# Fitting a nanobody to an acidic helical surface

How does a binder grip a surface where carboxylates sit beside hydrophobic side chains? Covering the nonpolar groups is favorable, but it also strips water from their charged neighbors, which then need hydrogen bonds or opposite charges in return. A mostly helical site on a tetratricopeptide repeat protein from Cytophagales poses this problem to a nanobody (VHH).

Target sequence: MQEERLKILLQYLEEEPDEPFNIYGVAMEYLNSNPGKALFYLEQLLNEHPDYVPTYYHAAALYFEMEQFERAKEVYKKGIEIAHQKQNNRAYDELKRAYRMFLDEIE

Starting nanobody: QVQLQESGGGLEQAGDSLRLSCAASGLTSRAIVMGWFRQAPGKEREFVAYIRGARGSTYYTNSVKGRFTISRDNAKNTVYLQMNSLKPEDTAVYYCARLRIRLSSNLLGSVLYWGQGTQVTVSS

Folding the sequences together gives this model.
């Protein structure tokens, strides 16, 4: 994790705390170094910005890695639904592939 | 509490075969990744093999490819290591392990739970 980059991203978030892009940026900076904190910000996105498509892939993957399989399944399925509703074909395809791979792991 | 119990270790001659078993108990969630590691006297513990997912994708360290086979019985929560064409260099304590789903390049750092270990000794 790069601490200077994180400090800058936290400043952006403090300036515009309701902007989903800023919440997402902080979550991505934590993704590898502190997955628990990454999930905290991704859960904020799931609750407060359910139409922000980029959240779903990363949140579901983290739930899977934390062995929260039912929650991961729910998040994958919701992400696929939202991506479809927004006609975001790239995210839709990516999420469907990730969901199938996830099912192959647990089923 | 998660418990991993190995069995099947023993004394073998070079060229012989041996099957290790690892019974898992106390699992609160499905064990997606299970593996075997070994530690020879005076050496660091090293990765041998892991098996991943319900479909059972397998991965091996180079020195055992073609000789060792990892498998699992999901219904019994049991993992096996079939060791064929044993060599004196295979002499080690063998440890069953449950690994986290997100594996790092250092597989030792990916281990969540270790078994107690079972001794395998291979003589010339």
């Amino acid at each position: 994790m790069q601490e200077e980059r994180l400090k800058i991203l936290l400043q952006y978030l403090e300036e515009e705390p309701d902007e989903p892009f800023n919440i997402y940026g902080v979550a991505m900076e934590y993704l590898n170094s502190n997955p628990g904190k990454a999930l905290f910000y991704l859960e904020q996105l799931l609750n407060e910005h359910p139409d922000y498509v980029p959240t779903y892939y990363h949140a579901a993957a983290l739930y899977f890695e934390m062995e929260q399989f039912e929650r991961a399944k729910e998040v994958y399925k919701k992400g696929i639904e939202i991506a479809h509703q927004k006609q975001n074909n790239r995210a839709y395809d990516e999420l469907k592939r990730a969901y199938r791979m996830f099912l192959d792991e647990i089923e | 509490q998660v418990q991993l119990q190995e069995s099947g270790g023993g004394l073998e001659q070079a060229g012989d075969s041996l099957r290790l078993s690892c019974a898992a108990s106390g699992l609160t969630s499905r064990a997606i990744v299970m593996g075997w590691f070994r530690q020879a006297p005076g050496k660091e513990r090293e990765f041998v093999a892991y098996i991943r997912g319900a479909r059972g994708s397998t991965y091996y360290t180079n020195s055992v490819k073609g000789r060792f086979t990892i498998s699992r019985d999901n219904a019994k929560n049991t993992v096996y290591l079939q060791m064929n064409s044993l060599k004196p260099e295979d002499t080690a304590v063998y440890y069953c392990a449950r690994l986290r789903i997100r594996l790092s390049s250092n597989l030792l750092g990916s281990v969540l739970y270790w078994g107690q270990g079972t001794q395998v000794t291979v003589s010339s």

None of these binders has been made or assayed, so all structures and effects on binding are predictions. Numbering is sequential along each chain and follows no antibody scheme.

In the starting model, the nanobody's CDR1 meets target E67, F69, E105 and I106. CDR2 lies against target D104, E105 and E107, while CDR3 reaches target N32, F64, E65, E67 and F69. Each design is made from, and compared with, the running best, initially this starting nanobody.

## 1. S29A

S29A makes the nanobody much less likely to bind, by the model. This CDR1 serine hydrogen-bonds to target E67, and the alanine variant has no reliable pose. A plausible reason is that alanine removes the hydroxyl and is too small to offer another contact in exchange.

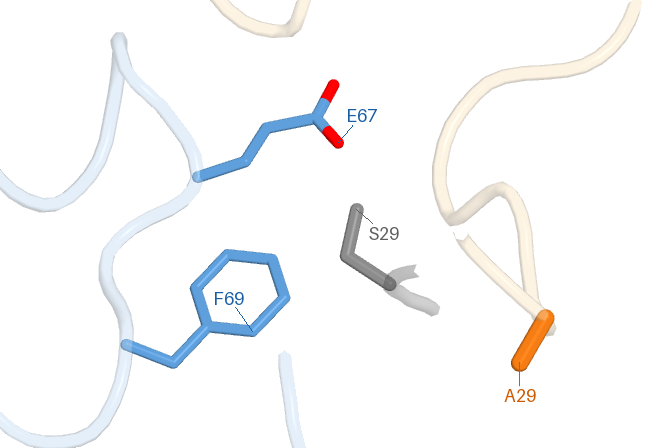
S29A overlaid on the earlier pose, with the old side chain gray, the new one orange, and target E67 and F69 blue. Throughout, dashed lines are the polar contacts of just the one model drawn; the text counts only contacts that most of the models share.

## 2. S29Y and R102N

With S29Y and R102N, predicted affinity decreases sharply. Tyrosine puts a bulky ring where serine bonds to target E67. In CDR3, asparagine shortens a side chain that hydrogen-bonds to target N32 and rests against E65. The model cannot place this variant with confidence, and either change could be responsible.

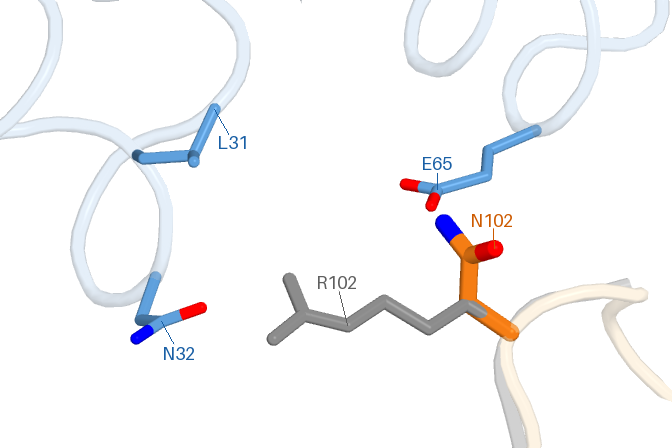
R102N overlaid on the earlier pose, near target L31, N32 and E65.

## 3. R55M and L112D

R55M with L112D gives a far poorer predicted binder. Methionine cannot reproduce the salt bridge from CDR2's R55 to target D104. Binder L112, in CDR3, has no consistent target contact, but aspartate there could disturb the loop or add repulsion toward an acidic surface. No clear pose emerges to separate these possibilities.

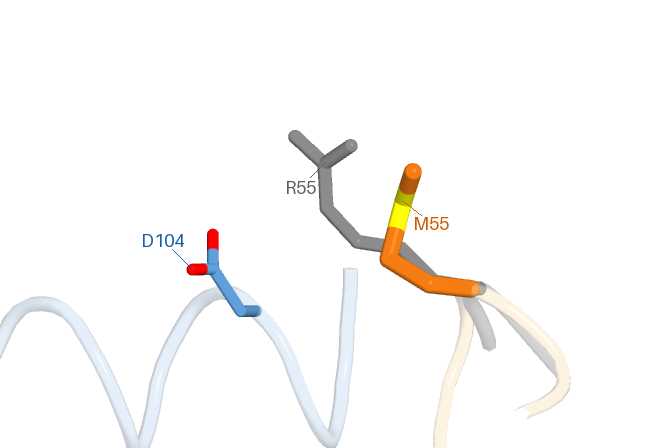
R55M superimposed on the earlier pose, beside target D104.

## 4. S29V and R52K

The modelled interaction gets much weaker with S29V and R52K. Valine lacks the hydroxyl that bonds to target E67. In CDR2, R52 lies along target E105 and forms a salt bridge with it; lysine keeps the charge but loses the flat guanidinium group. The binding geometry becomes uncertain, and lysine's own effect is unresolved.

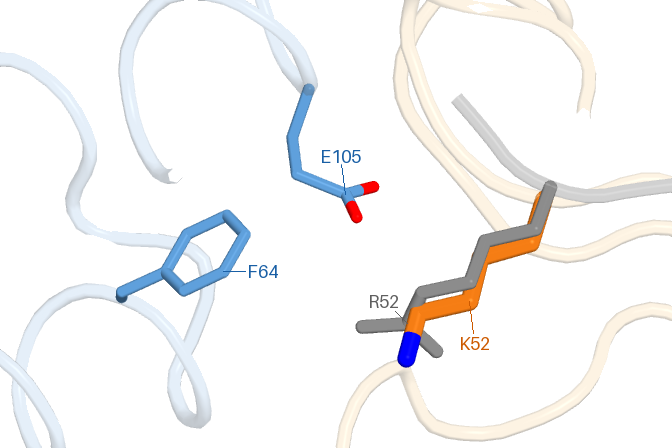
R52K laid onto the earlier pose, with target F64 and E105.

## 5. R55G and R102Q

Combining R55G and R102Q greatly decreases predicted affinity. Glycine deletes the side chain that pairs with target D104 and makes the backbone more flexible. Glutamine offers a shorter, neutral group toward target N32 and E65. Reduced positive charge may help explain why no dependable pose is found.

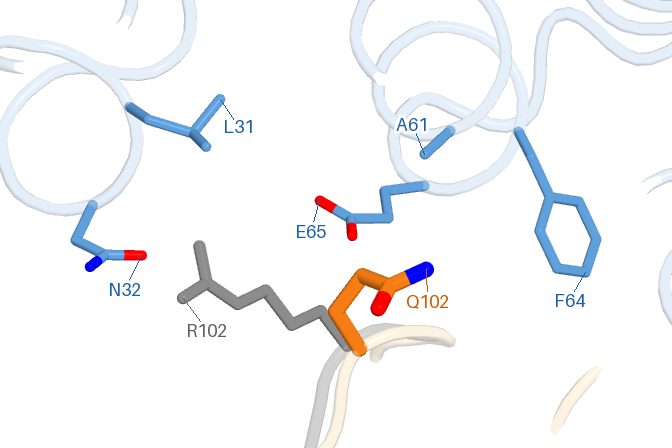
R102Q overlaid on the earlier pose, near target N32, F64 and E65.

## 6. A54H and R102Q

A nanobody carrying A54H and R102Q is far less likely to bind, by the model. Binder A54 in CDR2 touches target E107, and its backbone hydrogen-bonds to that of target E105. Histidine might crowd this close approach, though there is no settled pose to check. R102Q again comes with a partner, so its individual cost is unknown.

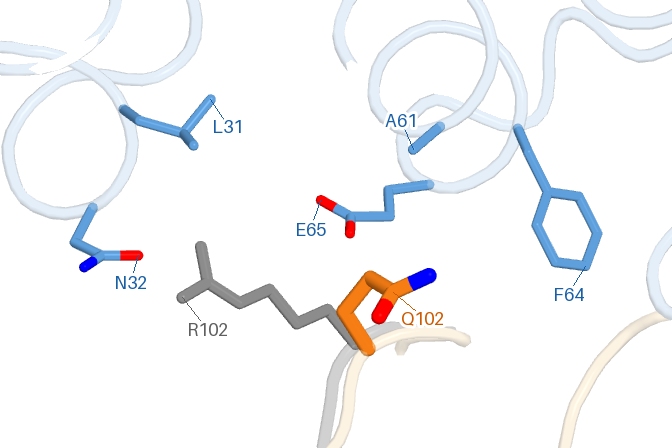
R102Q on the earlier pose, among target L31, N32, A61, F64 and E65.

## 7. I101L

I101L alone yields a much poorer predicted binder. This CDR3 isoleucine nestles among target F64, E65, E67 and F69. Leucine has the same size and similar hydrophobicity, but branches one carbon farther from the backbone. The model loses confidence in the complex, suggesting that this patch is sensitive to side-chain shape.

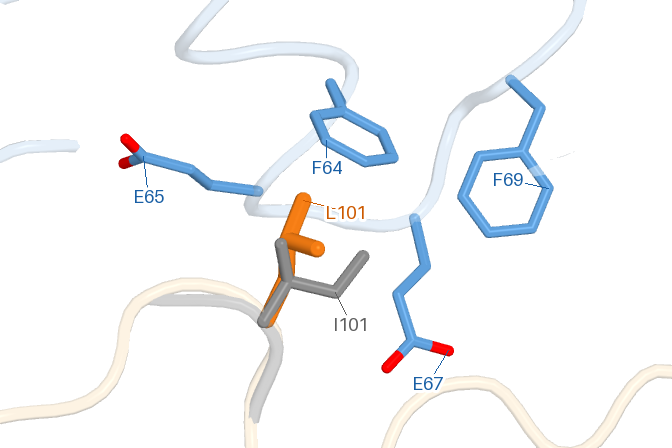
I101L superimposed on the earlier pose, with target F64, E65, E67 and F69.

## 8. R30L and R102F

After R30L and R102F, the modelled interaction is far weaker. R30 in CDR1 leans on target I106 and hydrogen-bonds to its backbone, while binder R102 bonds to target N32. Neither new side chain can donate a hydrogen bond or carry charge, which may be why the variant finds no definite position.

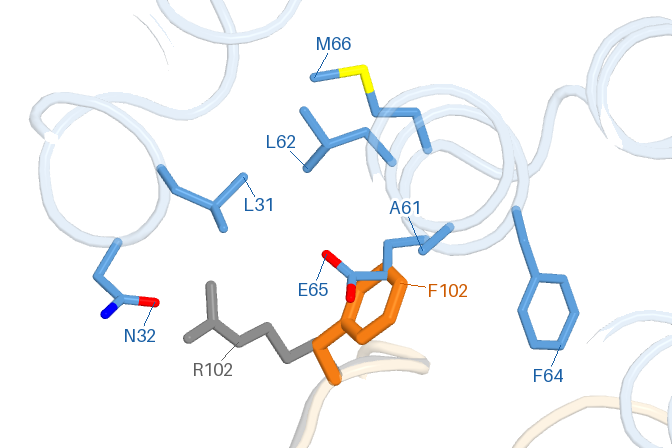
R102F overlaid on the earlier pose, near target N32, F64, E65 and M66.

## 9. R52N and R55K

R52N together with R55K brings a large decrease in predicted affinity. The original arginines form salt bridges with target E105 and D104, respectively. Asparagine cannot supply the former, and lysine would have to make the latter with different geometry. With no trustworthy pose, whether it does so remains open.

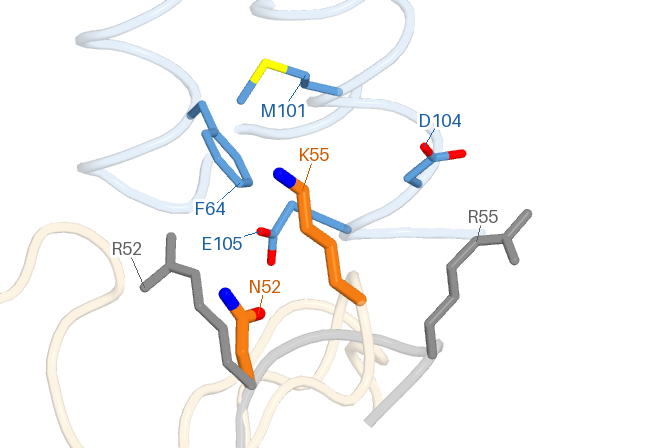
R52N and R55K laid onto the earlier pose, with target F64, M101, D104 and E105.

## 10. R52L and I101T

R52L and I101T leave the nanobody much less likely to bind, by the model. Leucine removes the charge facing target E105. Threonine keeps isoleucine's early branch but presents a smaller, more polar surface to target F64 and F69. Either mismatch could account for the poorly defined complex.

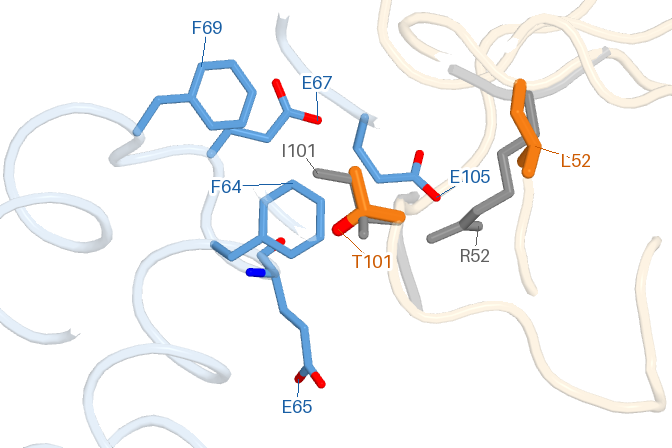
I101T and R52L on the earlier pose, near target F64, E65, F69 and E105.

## 11. R30Y and I101F

The design with R30Y and I101F is a far poorer predicted binder. Tyrosine replaces a flexible, charged donor to the backbone of target I106. Phenylalanine could in principle pack with target F64 and F69, but may not fit the space isoleucine occupies. The model offers no firm arrangement in which to judge either ring.

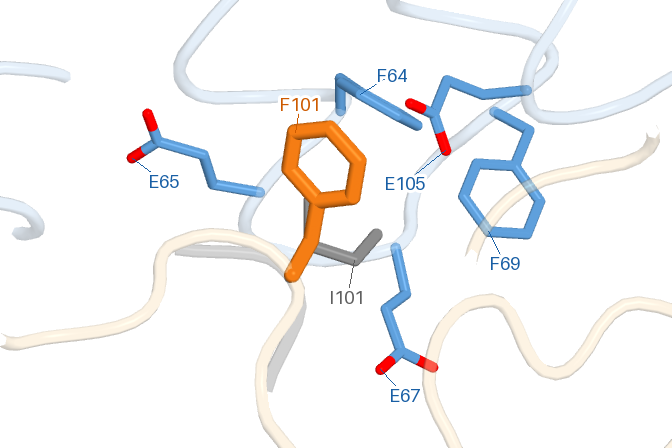
I101F overlaid on the earlier pose, among target F64, E65, E67 and F69.

## 12. R30M

With R30M alone, predicted affinity decreases steeply. Methionine is long and flexible enough that it might still touch target I106, but its side chain cannot donate arginine's hydrogen bond to that backbone. No convincing pose remains, suggesting that binder position 30 needs a donor, a positive charge, or both.

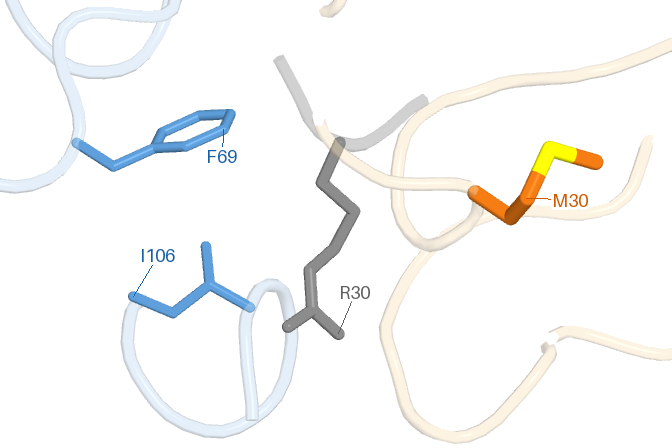
R30M superimposed on the earlier pose, beside target F69 and I106.

## 13. S29R

S29R leaves predicted affinity about the same. The hydrogen bond to target E67 disappears, and arginine instead lies against target F69. That packing appears to compensate, as alanine's small side chain presumably could not. The change is not kept, and the starting nanobody remains the running best.

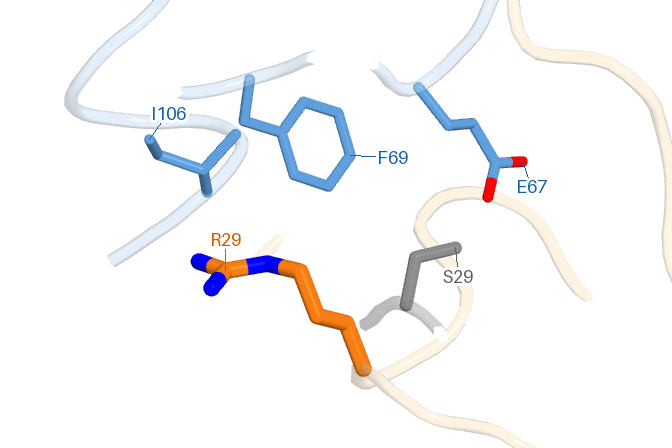
S29R with target E67, F69 and I106.

## 14. S29A and R52E

Pairing S29A with R52E makes the modelled interaction much weaker. Glutamate replaces the positive partner of target E105 with a like charge, and the variant cannot be placed reliably. Repulsion is plausible, but S29A alone already causes a large predicted loss, so the cost of reversing the charge cannot be read from this design.

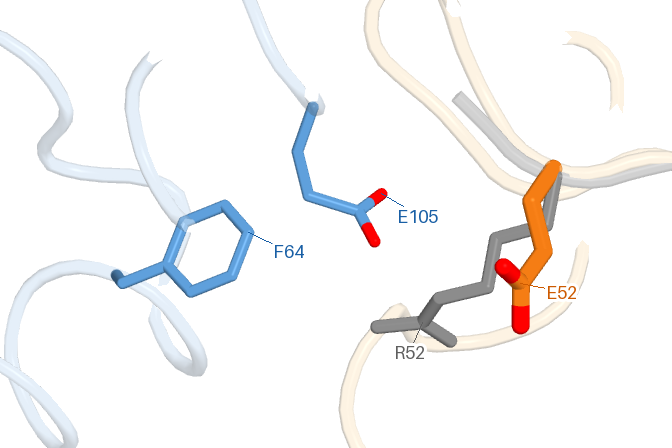
R52E laid onto the earlier pose, near target F64 and E105.

## 15. S29T and R30K

With S29T and R30K, predicted affinity increases. Threonine keeps the hydrogen bond to target E67 and now also packs against that residue. Lysine retains the bond to the backbone of target I106, although arginine's packing there is lost. Threonine's extra methyl group may improve the fit, but neither change is tested alone. Both carry forward in the new running best.

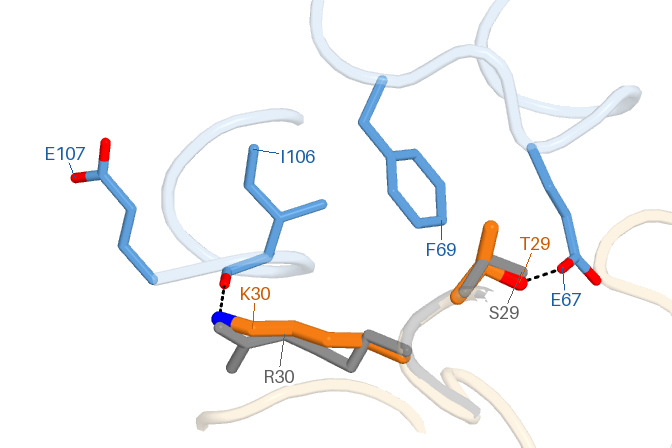
R30K and S29T with target E67, F69, I106 and E107.

## 16. T29S and R102F

T29S and R102F produce a much poorer predicted binder than the running best. Serine keeps the hydroxyl for target E67 but has less surface to pack, and phenylalanine cannot hydrogen-bond to target N32. Since serine is tolerated in the starting design, R102F is the likelier reason the pose becomes uncertain, though it is not isolated.

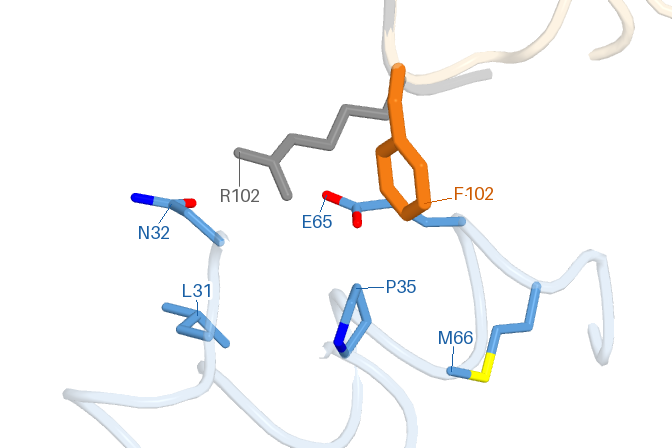
R102F overlaid on the earlier pose, near target L31, N32, P35, E65 and M66.

## 17. T29I and I32T

By the model, T29I with I32T is far less likely to bind. Isoleucine at binder position 29 lacks the hydroxyl for target E67. Also in CDR1, I32 sits against target F69, E105 and I106, where threonine would supply less nonpolar surface. Either loss may contribute, and no well-defined complex is predicted.

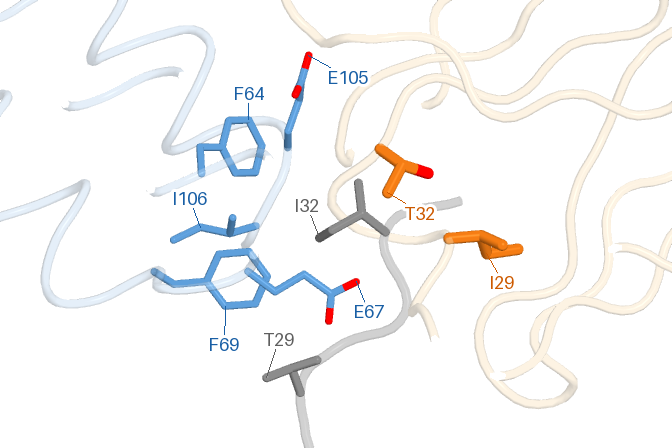
I32T and T29I with target F64, E67, F69, E105 and I106.

## 18. R98K

R98K makes the modelled interaction stronger. Lysine at this CDR3 position preserves the salt bridge to target E67, and binder T29 gains contact with target F69. The smaller charged group may let the neighboring loops settle differently against the target. R98K joins S29T and R30K in the running best.

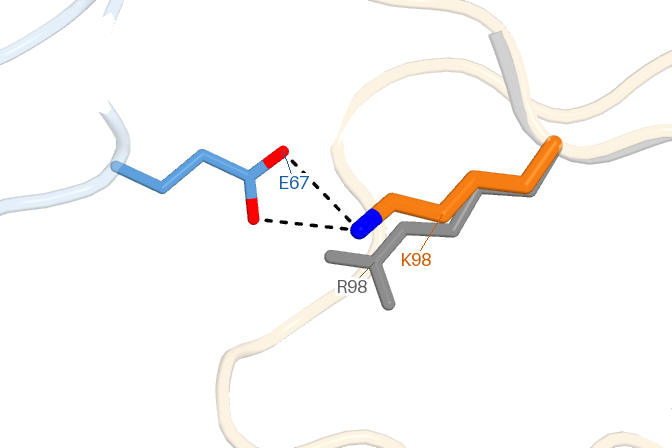
R98K beside target E67.

## 19. T29S and I101A

T29S combined with I101A greatly decreases predicted affinity. In the running best, T29 bonds to target E67 and touches F69, while binder I101 fits against target F64, E65 and F69. Both changes trim carbon from around this aromatic patch. Lost packing may explain the lack of a reliable pose, but the share of each change is unknown.

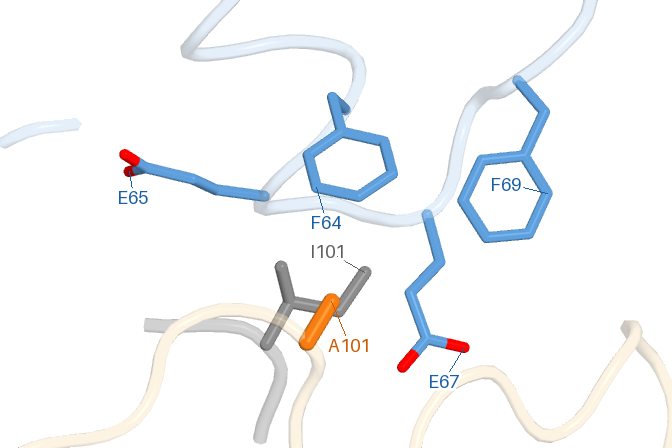
I101A superimposed on the earlier pose, with target F64, E65, E67 and F69.

## The resulting nanobody

The overall best is design 18, which carries S29T, R30K and R98K. It is a far better predicted binder than the start, although confidence in its modelled interface is only moderate.

Final sequence: QVQLQESGGGLEQAGDSLRLSCAASGLTTKAIVMGWFRQAPGKEREFVAYIRGARGSTYYTNSVKGRFTISRDNAKNTVYLQMNSLKPEDTAVYYCAKLRIRLSSNLLGSVLYWGQGTQVTVSS

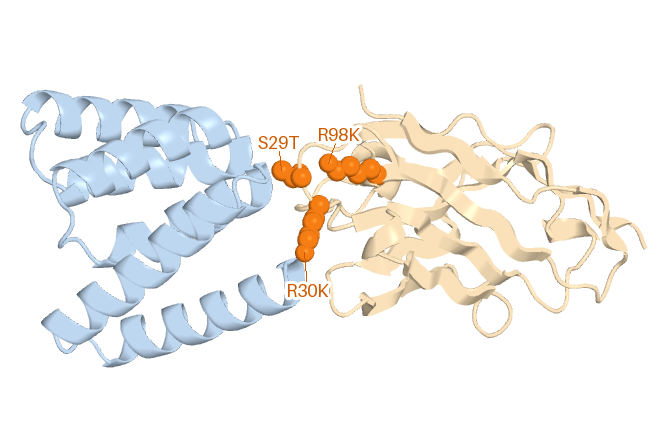
The whole final complex, with the target pale blue, the binder pale orange, and the side chains changed by S29T, R30K and R98K as orange spheres.

## What this target wants from a binder

The predictions favor closely fitted hydrophobic side chains surrounded by positive charges and hydrogen-bond donors. Isoleucine suits both main packing positions: binder I101 against target F64, E65 and F69, and binder I32 against target F69, E105 and I106.

Around them, binder R52, K98 and R102 form salt bridges in the final model with target E105, E67 and E65, respectively, and R102 also bonds to target N32. Lysine is preferred to arginine at position 98. Binder R55 still lies against target D104, though without its initial salt bridge, and the small A54 pairs backbone to backbone with target E105. Binder position 30 favors a positive donor for the backbone of target I106. Position 29 appears to need either a hydrogen bond to target E67 or packing against F69, and threonine supplies both.

The clearest things to avoid come from single changes to the binder: alanine at 29, methionine at 30 and even leucine at 101. The predictions also disfavor designs that remove positive charge at 52, 55 or 102, enlarge A54 or make I32 polar, but that advice is less certain because each of those changes comes paired with another.